# Reshaping a minibinder for flavodoxin

The target was flavodoxin from *Inconstantimicrobium porci*: MRCHMKKICIIYWSCGGAVETLAKEMKKTAESLGESVLMKNVQDAEMVDVSDAEVIVLGSPSMNDGMIEQYDMEPFVDNLKNLKNKDKQVILYGTCAFSEDDFLDVWEKRLTDYGFNVVGKIAIKDSGSEEEIRMCRNIIGENC

The starting minibinder was: NTREEVKEVALEYLKEKYPDTAGKRVESILRHFDHRDEYIYEFVFNDFGDEGFAERILEILRSQ

Computed backbone of the complex, before any changes:
């Protein structure tokens, strides 16, 4: 029996490519499951968006050397260390066609050190292929 | 100038899919303009998965 609608927040950096497409696919999947979903480009996101949510999805293209996008996503993620309520599940994803395989591992360790519970990571190497879309849908179904 | 050339190429690329928001999206790309060529190339390629578009941007940054 399902008694609780989860609040899900999807925050991503994209200018219109695969990171955004996958965010939209995950939003559609969560809504089809009956969940309440907020989806924002990180430029429009606020700390309260994260604070109000039970599941946080963060997405960024890789910028080599294991870095997330540096001008909007990086400061947002840095501010997460100051969030009071970190009792949330976090899912990370990102496009890393050129990047080292450890891009998301570095991001996971950072958020774990901040006190978050990272429950999933999805490395996108084929620009959001059908298989990668299915991976994103599955992780939403498993955690929402 | 180089910034305007990047702006024109990115706008042409984005306006077909995002006619109403292409300008805002181009400005988000241009925020990376003043740092390093590899940053612009990498996020464009990693976000869009379009080698032709990313290489076009890089060519502009590295030419005069």
């Amino acid at each position: 029996m399902r008694c609780h609608m989860k609040k899900i927040c999807i925050i991503y950096w994209s200018c219109g490519g695969a990171v955004e497409t996958l965010a939209k696919e995950m939003k559609k999947t969560a809504e089809s499951l009956g969940e309440s979903v907020l989806m924002k480009n990180v430029q429009d996101a606020e700390m309260v968006d994260v604070s109000d949510a039970e599941v946080i999805v963060l997405g960024s293209p890789s910028m080599n050397d294991g870095m997330i996008e540096q001008y909007d996503m990086e400061p947002f993620v840095d501010n997460l260390k100051n969030l009071k309520n970190k009792d949330k599940q976090v899912i990370l994803y990102g496009t890393c066609a050129f990047s080292e395989d450890d891009f998301l591992d570095v991001w996971e360790k950072r958020l774990t050190d901040y006190g978050f519970n990272v429950v999933g990571k999805i490395a996108i190497k084929d620009s959001g292929s059908e298989e990668e879309i299915r991976m994103c849908r599955n992780i939403i179904g498993e955690n929402c | 100038n180089t910034r305007e050339e990047v702006k024109e190429v990115a706008l042409e690329y984005l306006k077909e899919k995002y006619p109403d928001t292409a300008g805002k999206r181009v400005e988000s790309i241009l925020r990376h303009f003043d740092h390093r060529d590899e940053y612009i190339y990498e996020f464009v390629f990693n976000d869009f998965g379009d080698e032709g578009f990313a290489e076009r941007i890089l060519e502009i940054l590295r030419s005069q």

All structures and outcomes here are a model's predictions, not measurements, and real binding may differ.

## The glycine-rich loop and the binder's second helix

The first step, D47H in the binder's third helix, scored far below the starting design. The aspartate had hydrogen-bonded to target S14 and the backbone of C15, G17 and V19, whereas the histidine variant could not be placed reliably. This glycine-rich target loop probably cradles a small carboxylate with its backbone NH groups, a role that suits a bulky, mostly neutral ring poorly.

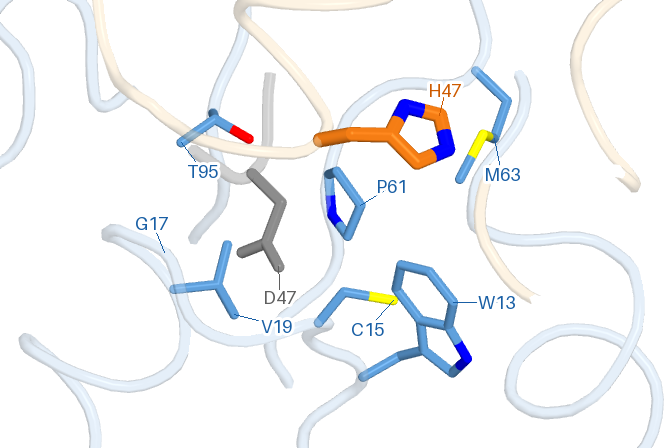
D47H, with the old side chain in gray, the new one in orange, and target residues including C15, G17 and V19 in blue. Here and below, any dashes link polar atoms that lie close in one sampled model; the discussion ignores those that don't recur across predictions.

The starting design remained the parent, the best so far and the base for further swaps. Combining H32Y and D34E in the second helix with G49P in a loop was predicted to be very harmful. Binder H32 had rested against target W13, E69 and Y71 and hydrogen-bonded to E69, while the other two positions made little or no contact. The variant's placement was uncertain, and no single swap could be blamed.

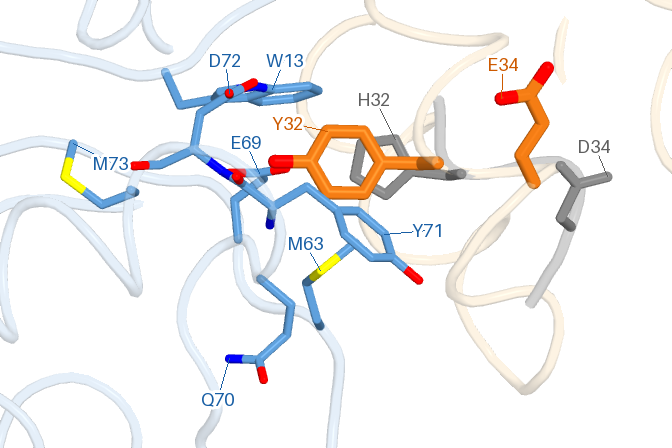
H32Y and D34E overlaid on the parent's pose, near target W13, E69 and Y71.

K24H, also in the second helix, scored below the parent. The lysine had formed a salt bridge with target D44, but histidine found no lasting partner, and binder S28 lost its hydrogen bond to target Q43. Histidine was probably too short and too weakly charged to replace lysine.

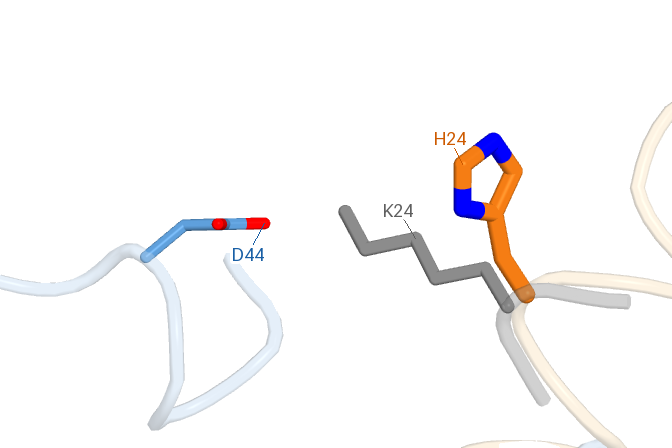
K24H beside target D44.

## Around target A97 and Q43

With K24R, E42H and N46K together, the design was predicted to bind better and became the parent. Arginine preserved the salt bridge to target D44, and binder H42 settled against target A97. Binder K46 gave up the asparagine's hydrogen bonds to target S62, T95 and A97, instead touching A97 and bonding through its own backbone to target S127. Which swap supplied the gain was unresolved.

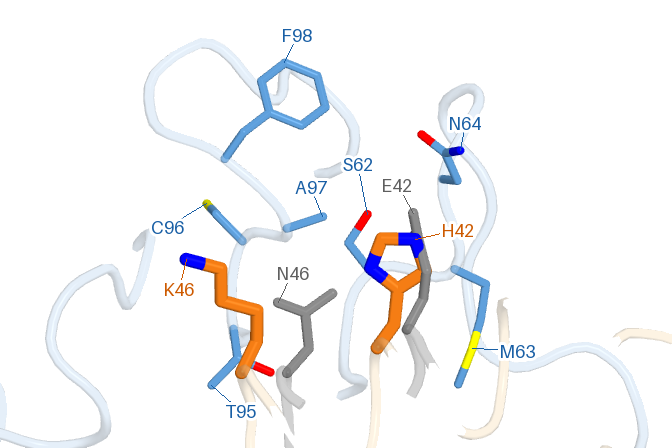
N46K and E42H among target S62, N64, T95 and A97.

R31I, in the second helix, was predicted to bind far worse. The arginine had lain against target Y71 and paired with D72, and without it the model found no dependable arrangement. A short, branched hydrocarbon probably could not replace a long side chain with a polar tip at this partly polar patch.

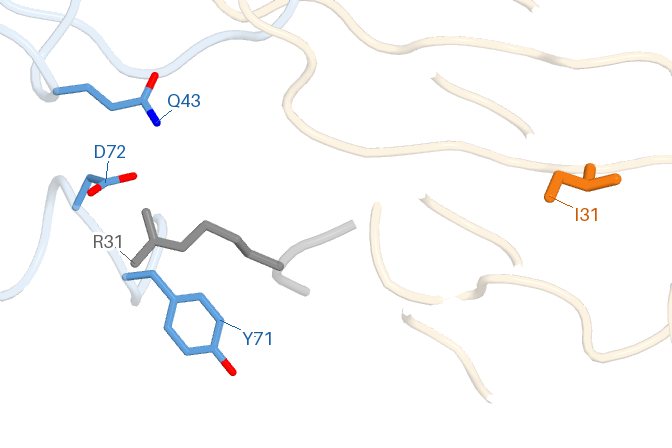
R31I overlaid on the parent's pose, with target Q43, Y71 and D72.

A helical turn away, S28D scored level with the parent and was not kept. Where serine had only grazed the target, aspartate touched C15 and hydrogen-bonded to Q43. It also sat near target D72, so repulsion between the acids may have cancelled the benefit.

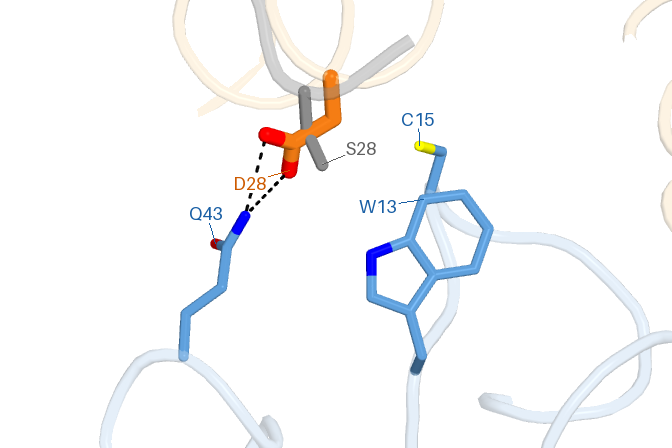
S28D facing target W13, C15 and Q43.

## The binder's third helix and its flanking loops

The step combining R36T, E38D and Y39D was predicted to be harmful. Binder Y39 had packed against target M63, while its replacement hydrogen-bonded to target N64. The other two positions stayed peripheral. Losing an aromatic ring against methionine was a plausible cost, though not an isolated one.

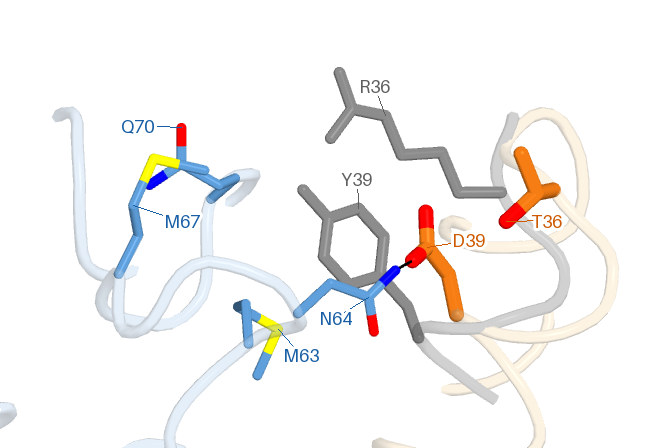
Y39D and R36T near target M63, N64 and M67.

G49P alone scored far below the parent. The glycine had brushed target S127, and proline brushed G16 and G17 instead. Binder K46 and D47 lost their hydrogen bonds to target S127 and T95, respectively. Proline's rigid backbone may have disturbed the end of the helix, which could also account for the earlier triple swap containing it.

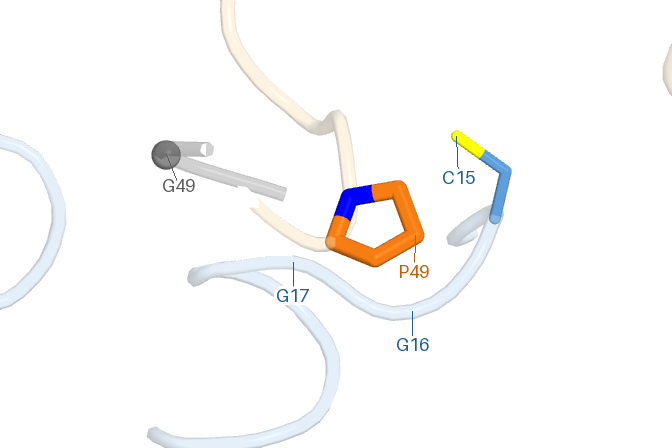
G49P by target C15, G16 and G17, with the old binder overlaid on the new pose.

Together, Y39D, K46W and F48H were predicted to bind much worse. The parent's side chains had covered target M63, A97 and the C15–G17 stretch, respectively. Making two aromatic contacts more polar or adding tryptophan's bulk could have hurt, but the variant had no reliable placement from which to judge.

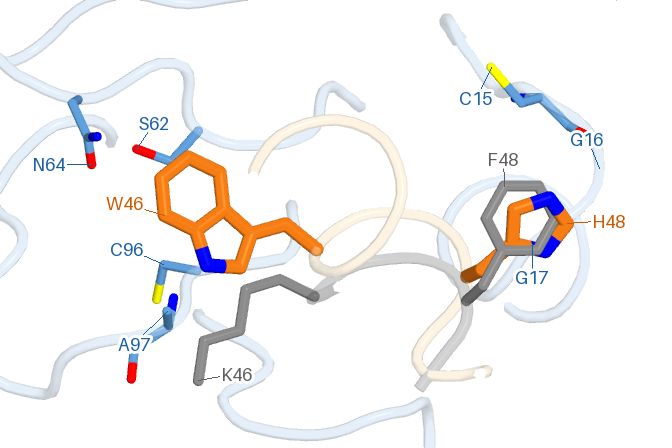
K46W and F48H with target C15, G16, G17 and A97.

Y18H, F43I and K46N scored above the parent and were carried forward. Binder H18, in a loop, kept the tyrosine's hydrogen bond to the backbone of target G16, and binder I43 still packed against target W13 and M63. The restored asparagine regained its bonds to target S62, T95 and A97 and added one to N64. An amide seems well suited to this polar site, yet steps removing and restoring it both helped, so the accompanying swaps may have mattered more.

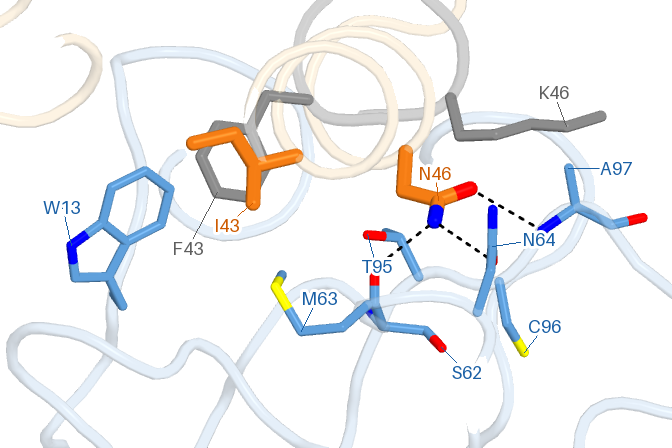
K46N and F43I among target W13, S62, M63, N64 and A97.

## Around target C15 and G16

H18Q, R24S and D47N were predicted to be strongly harmful as a set. Binder Q18 lost the bond to target G16, and S24 lost the salt bridge to target D44. Binder D47 had bonded to target S14 and the backbone from C15 to V19, but asparagine merely skimmed the loop. Since the two side chains are similar in shape, this suggested a need for negative charge, consistent with D47H, although the other swaps may have contributed.

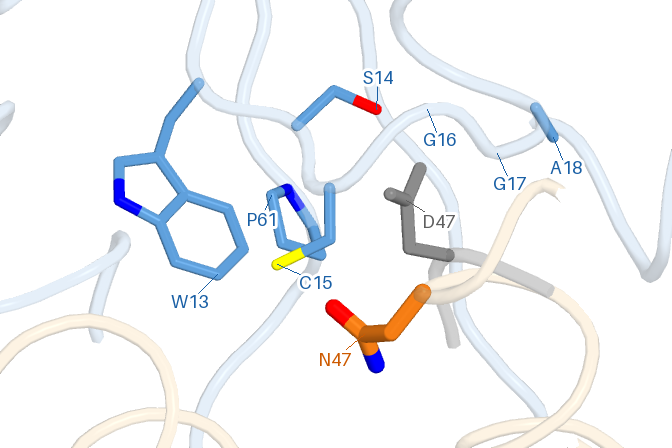
D47N at the target loop from S14 to A18.

A variant carrying R25A, D34N and F48L scored far below the parent. Alanine removed the binder's salt bridge to target E20. Leucine touched only target C15, where phenylalanine had also covered G16 and G17, perhaps because a flat ring lies well over glycines. Binder position 34 had hardly been involved, making the other two the likelier causes.

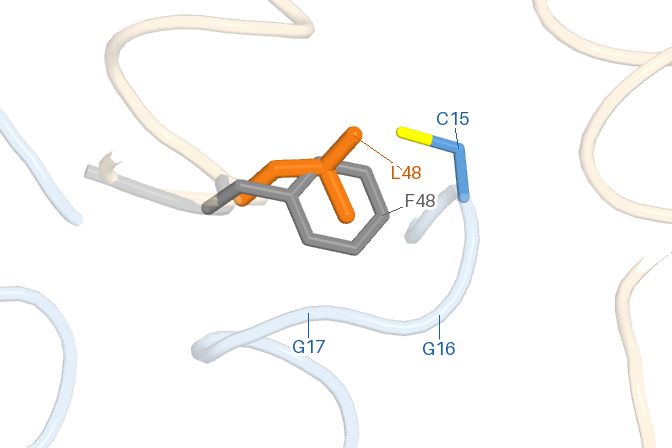
F48L over target C15, G16 and G17.

## The edges near target Y71 and D126

H35T, in the second helix, was predicted to be helpful and gave a new parent. Histidine had contacted target Q70 and Y71, while threonine kept only Y71. Elsewhere, binder Y39 gained contact with target D65, and binder R31 lost its salt bridge to target D72, suggesting that this pairing was dispensable. The smaller residue may have let its neighbors settle, but the contacts did not clearly explain the gain.

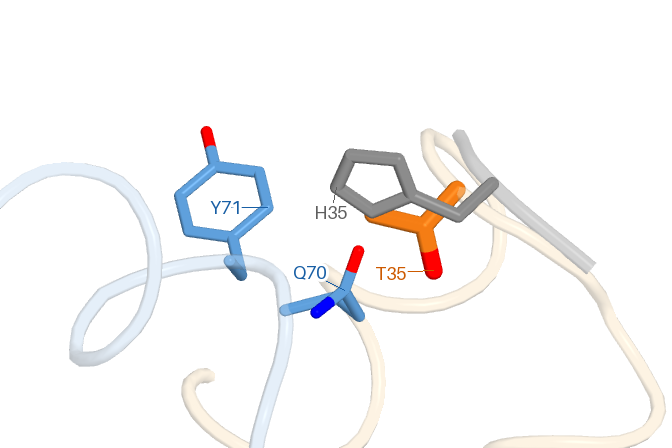
H35T next to target Q70 and Y71.

F45R, in the third helix, was predicted to be harmless but no improvement, so the parent stood. Arginine maintained the packing against target A97 and added a salt bridge to D126, while binder N46 lost its bond to the backbone of target A97. These changes may have offset each other.

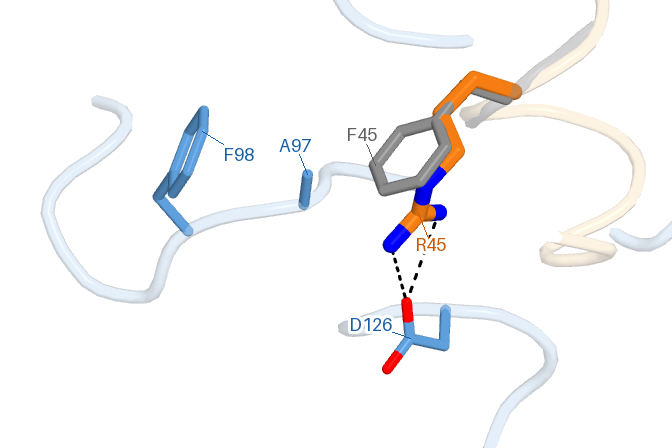
F45R with target A97, F98 and D126.

## The surface around target W13 and M63

S28D, I29L and H32Y together scored about the same as the parent and were set aside. Binder D28 again bonded to target Q43 near the like charge of D72, and leucine took over isoleucine's contact with target C15. Tyrosine kept the bond to target E69, left W13, and reached M63 and the backbone of Q70. The larger ring could evidently be accommodated, at least in this company.

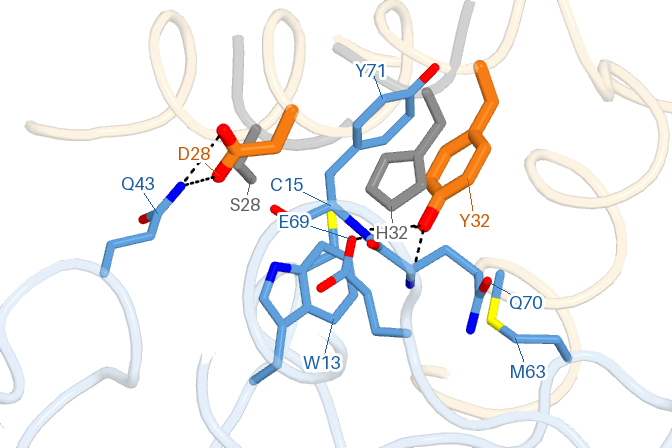
H32Y and S28D near target W13, Q43, E69 and Y71.

When S28D and H32Y came with Y39Q instead, the design was predicted to bind worse. The first two made much the same hydrogen bonds as before. Glutamine kept contact with target M63 but lost the tyrosine's packing against D65 and Q70 and its bond to D65. Binder R36 also lost its salt bridge to target D65. Comparison with the previous step pointed toward Y39Q, although I29L differed too.

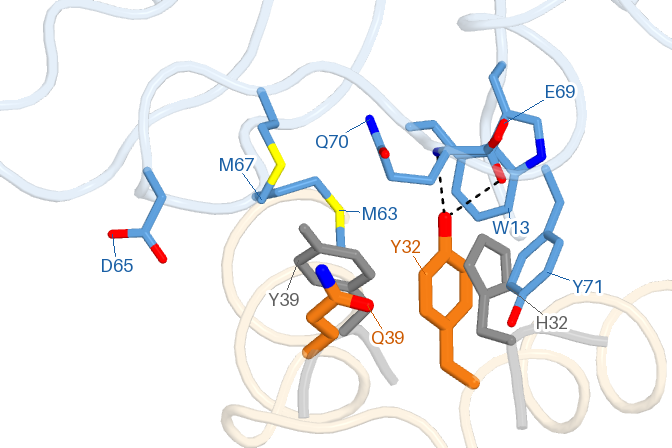
H32Y and Y39Q with target M63, D65, Q70 and Y71.

The combination of R25A, Y39F and I43Q was predicted to be very harmful. It removed the charge that paired with target E20 and the hydroxyl that could bond to D65, and put a polar amide where isoleucine had met target W13 and M63. Any of these might have mattered, and the resulting complex was too uncertain to interpret.

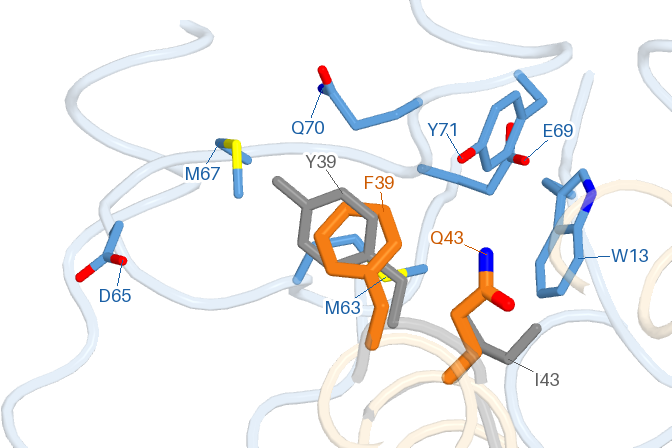
Y39F and I43Q by target W13, M63 and D65.

R25V, Y39E and F48D scored far below the parent. Valine still touched target C15 but lost G16 and the E20 salt bridge. Glutamate held on to target M63 alone, possibly repelled by D65. Aspartate gave up phenylalanine's cover of target C15–G17. As in an earlier step, binder R25 and F48 were lost together, so their contributions could not be separated.

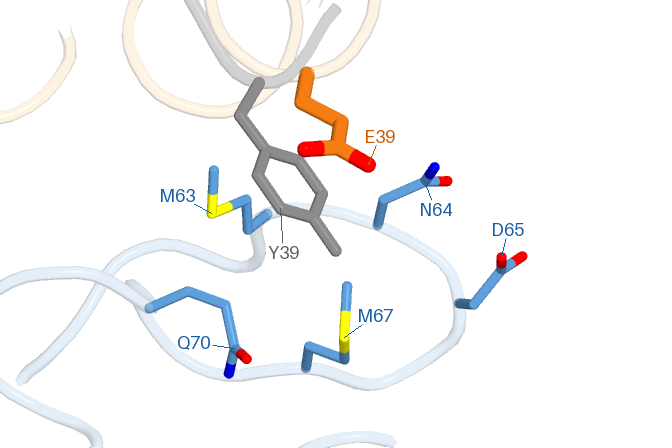
Y39E near target M63, D65 and Q70.

With L14R, S28A and F45M, predicted binding was much worse. Binder R14, in the first helix, made no stable target contact, alanine packed against target W13 and C15, and methionine stayed on target A97. Binder H18 and R25 both lost hold of target G16 as binder T21 and R24 moved onto that loop. Replacing leucine with a charged residue may have shifted the binder's own helices, though this was not tested alone.

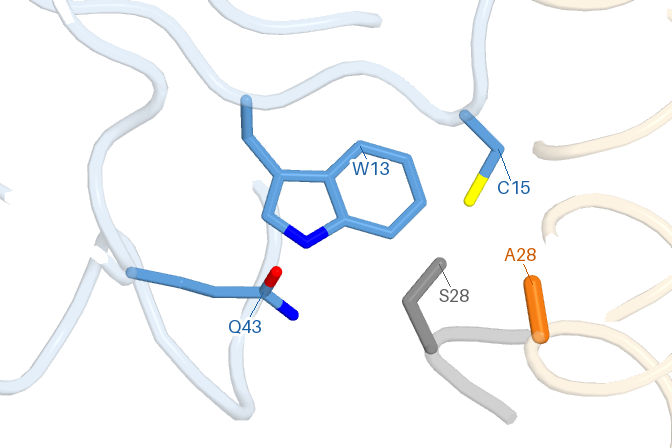
S28A beside target W13, C15 and Q43.

## What this flavodoxin wants from a binder

The best design overall was the parent produced by H35T. It carried Y18H, K24R, H35T, E42H and F43I, had a confidently modelled interface, and scored far above the start.

Its sequence was: NTREEVKEVALEYLKEKHPDTAGRRVESILRHFDTRDEYIYHIVFNDFGDEGFAERILEILRSQ

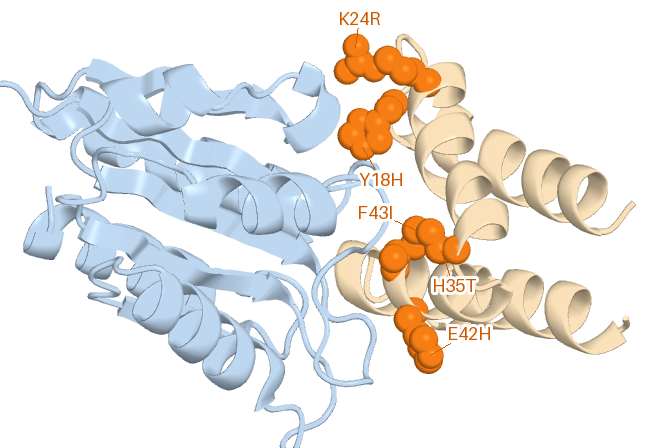
The final complex, with the target in pale blue, the binder in pale orange, and side chains that differ from the start as orange spheres.

The predictions favor an aspartate at binder position 47, nested in the target's S14–V19 loop. Around it, they favor a flat hydrophobic ring at 48 over the target's glycines, an arginine at 25 reaching target E20, and a hydrogen-bonding ring at 18 against target G16. Support for these surrounding positions came only from combined swaps.

On the neighboring surface, the preferred binder has a hydrophobic residue at 43 against target W13 and M63, and a tyrosine at 39 that both packs and bonds to target D65. Beside target Y71, arginine at binder position 31 and threonine at 35 are favored. Asparagine at 46 fits the polar groups around target S62 and T95, although lysine was tolerated. A long, positive side chain is preferred at binder position 24, even though its salt bridge was not among the final contacts.

Binder positions 28, 29, 32 and 45 appear to allow some variety, and extra contacts there did not ensure a gain. The predictions argue most directly against histidine at 47 or 24, isoleucine at 31 and proline at 49, and more tentatively against acids at 39 or 48.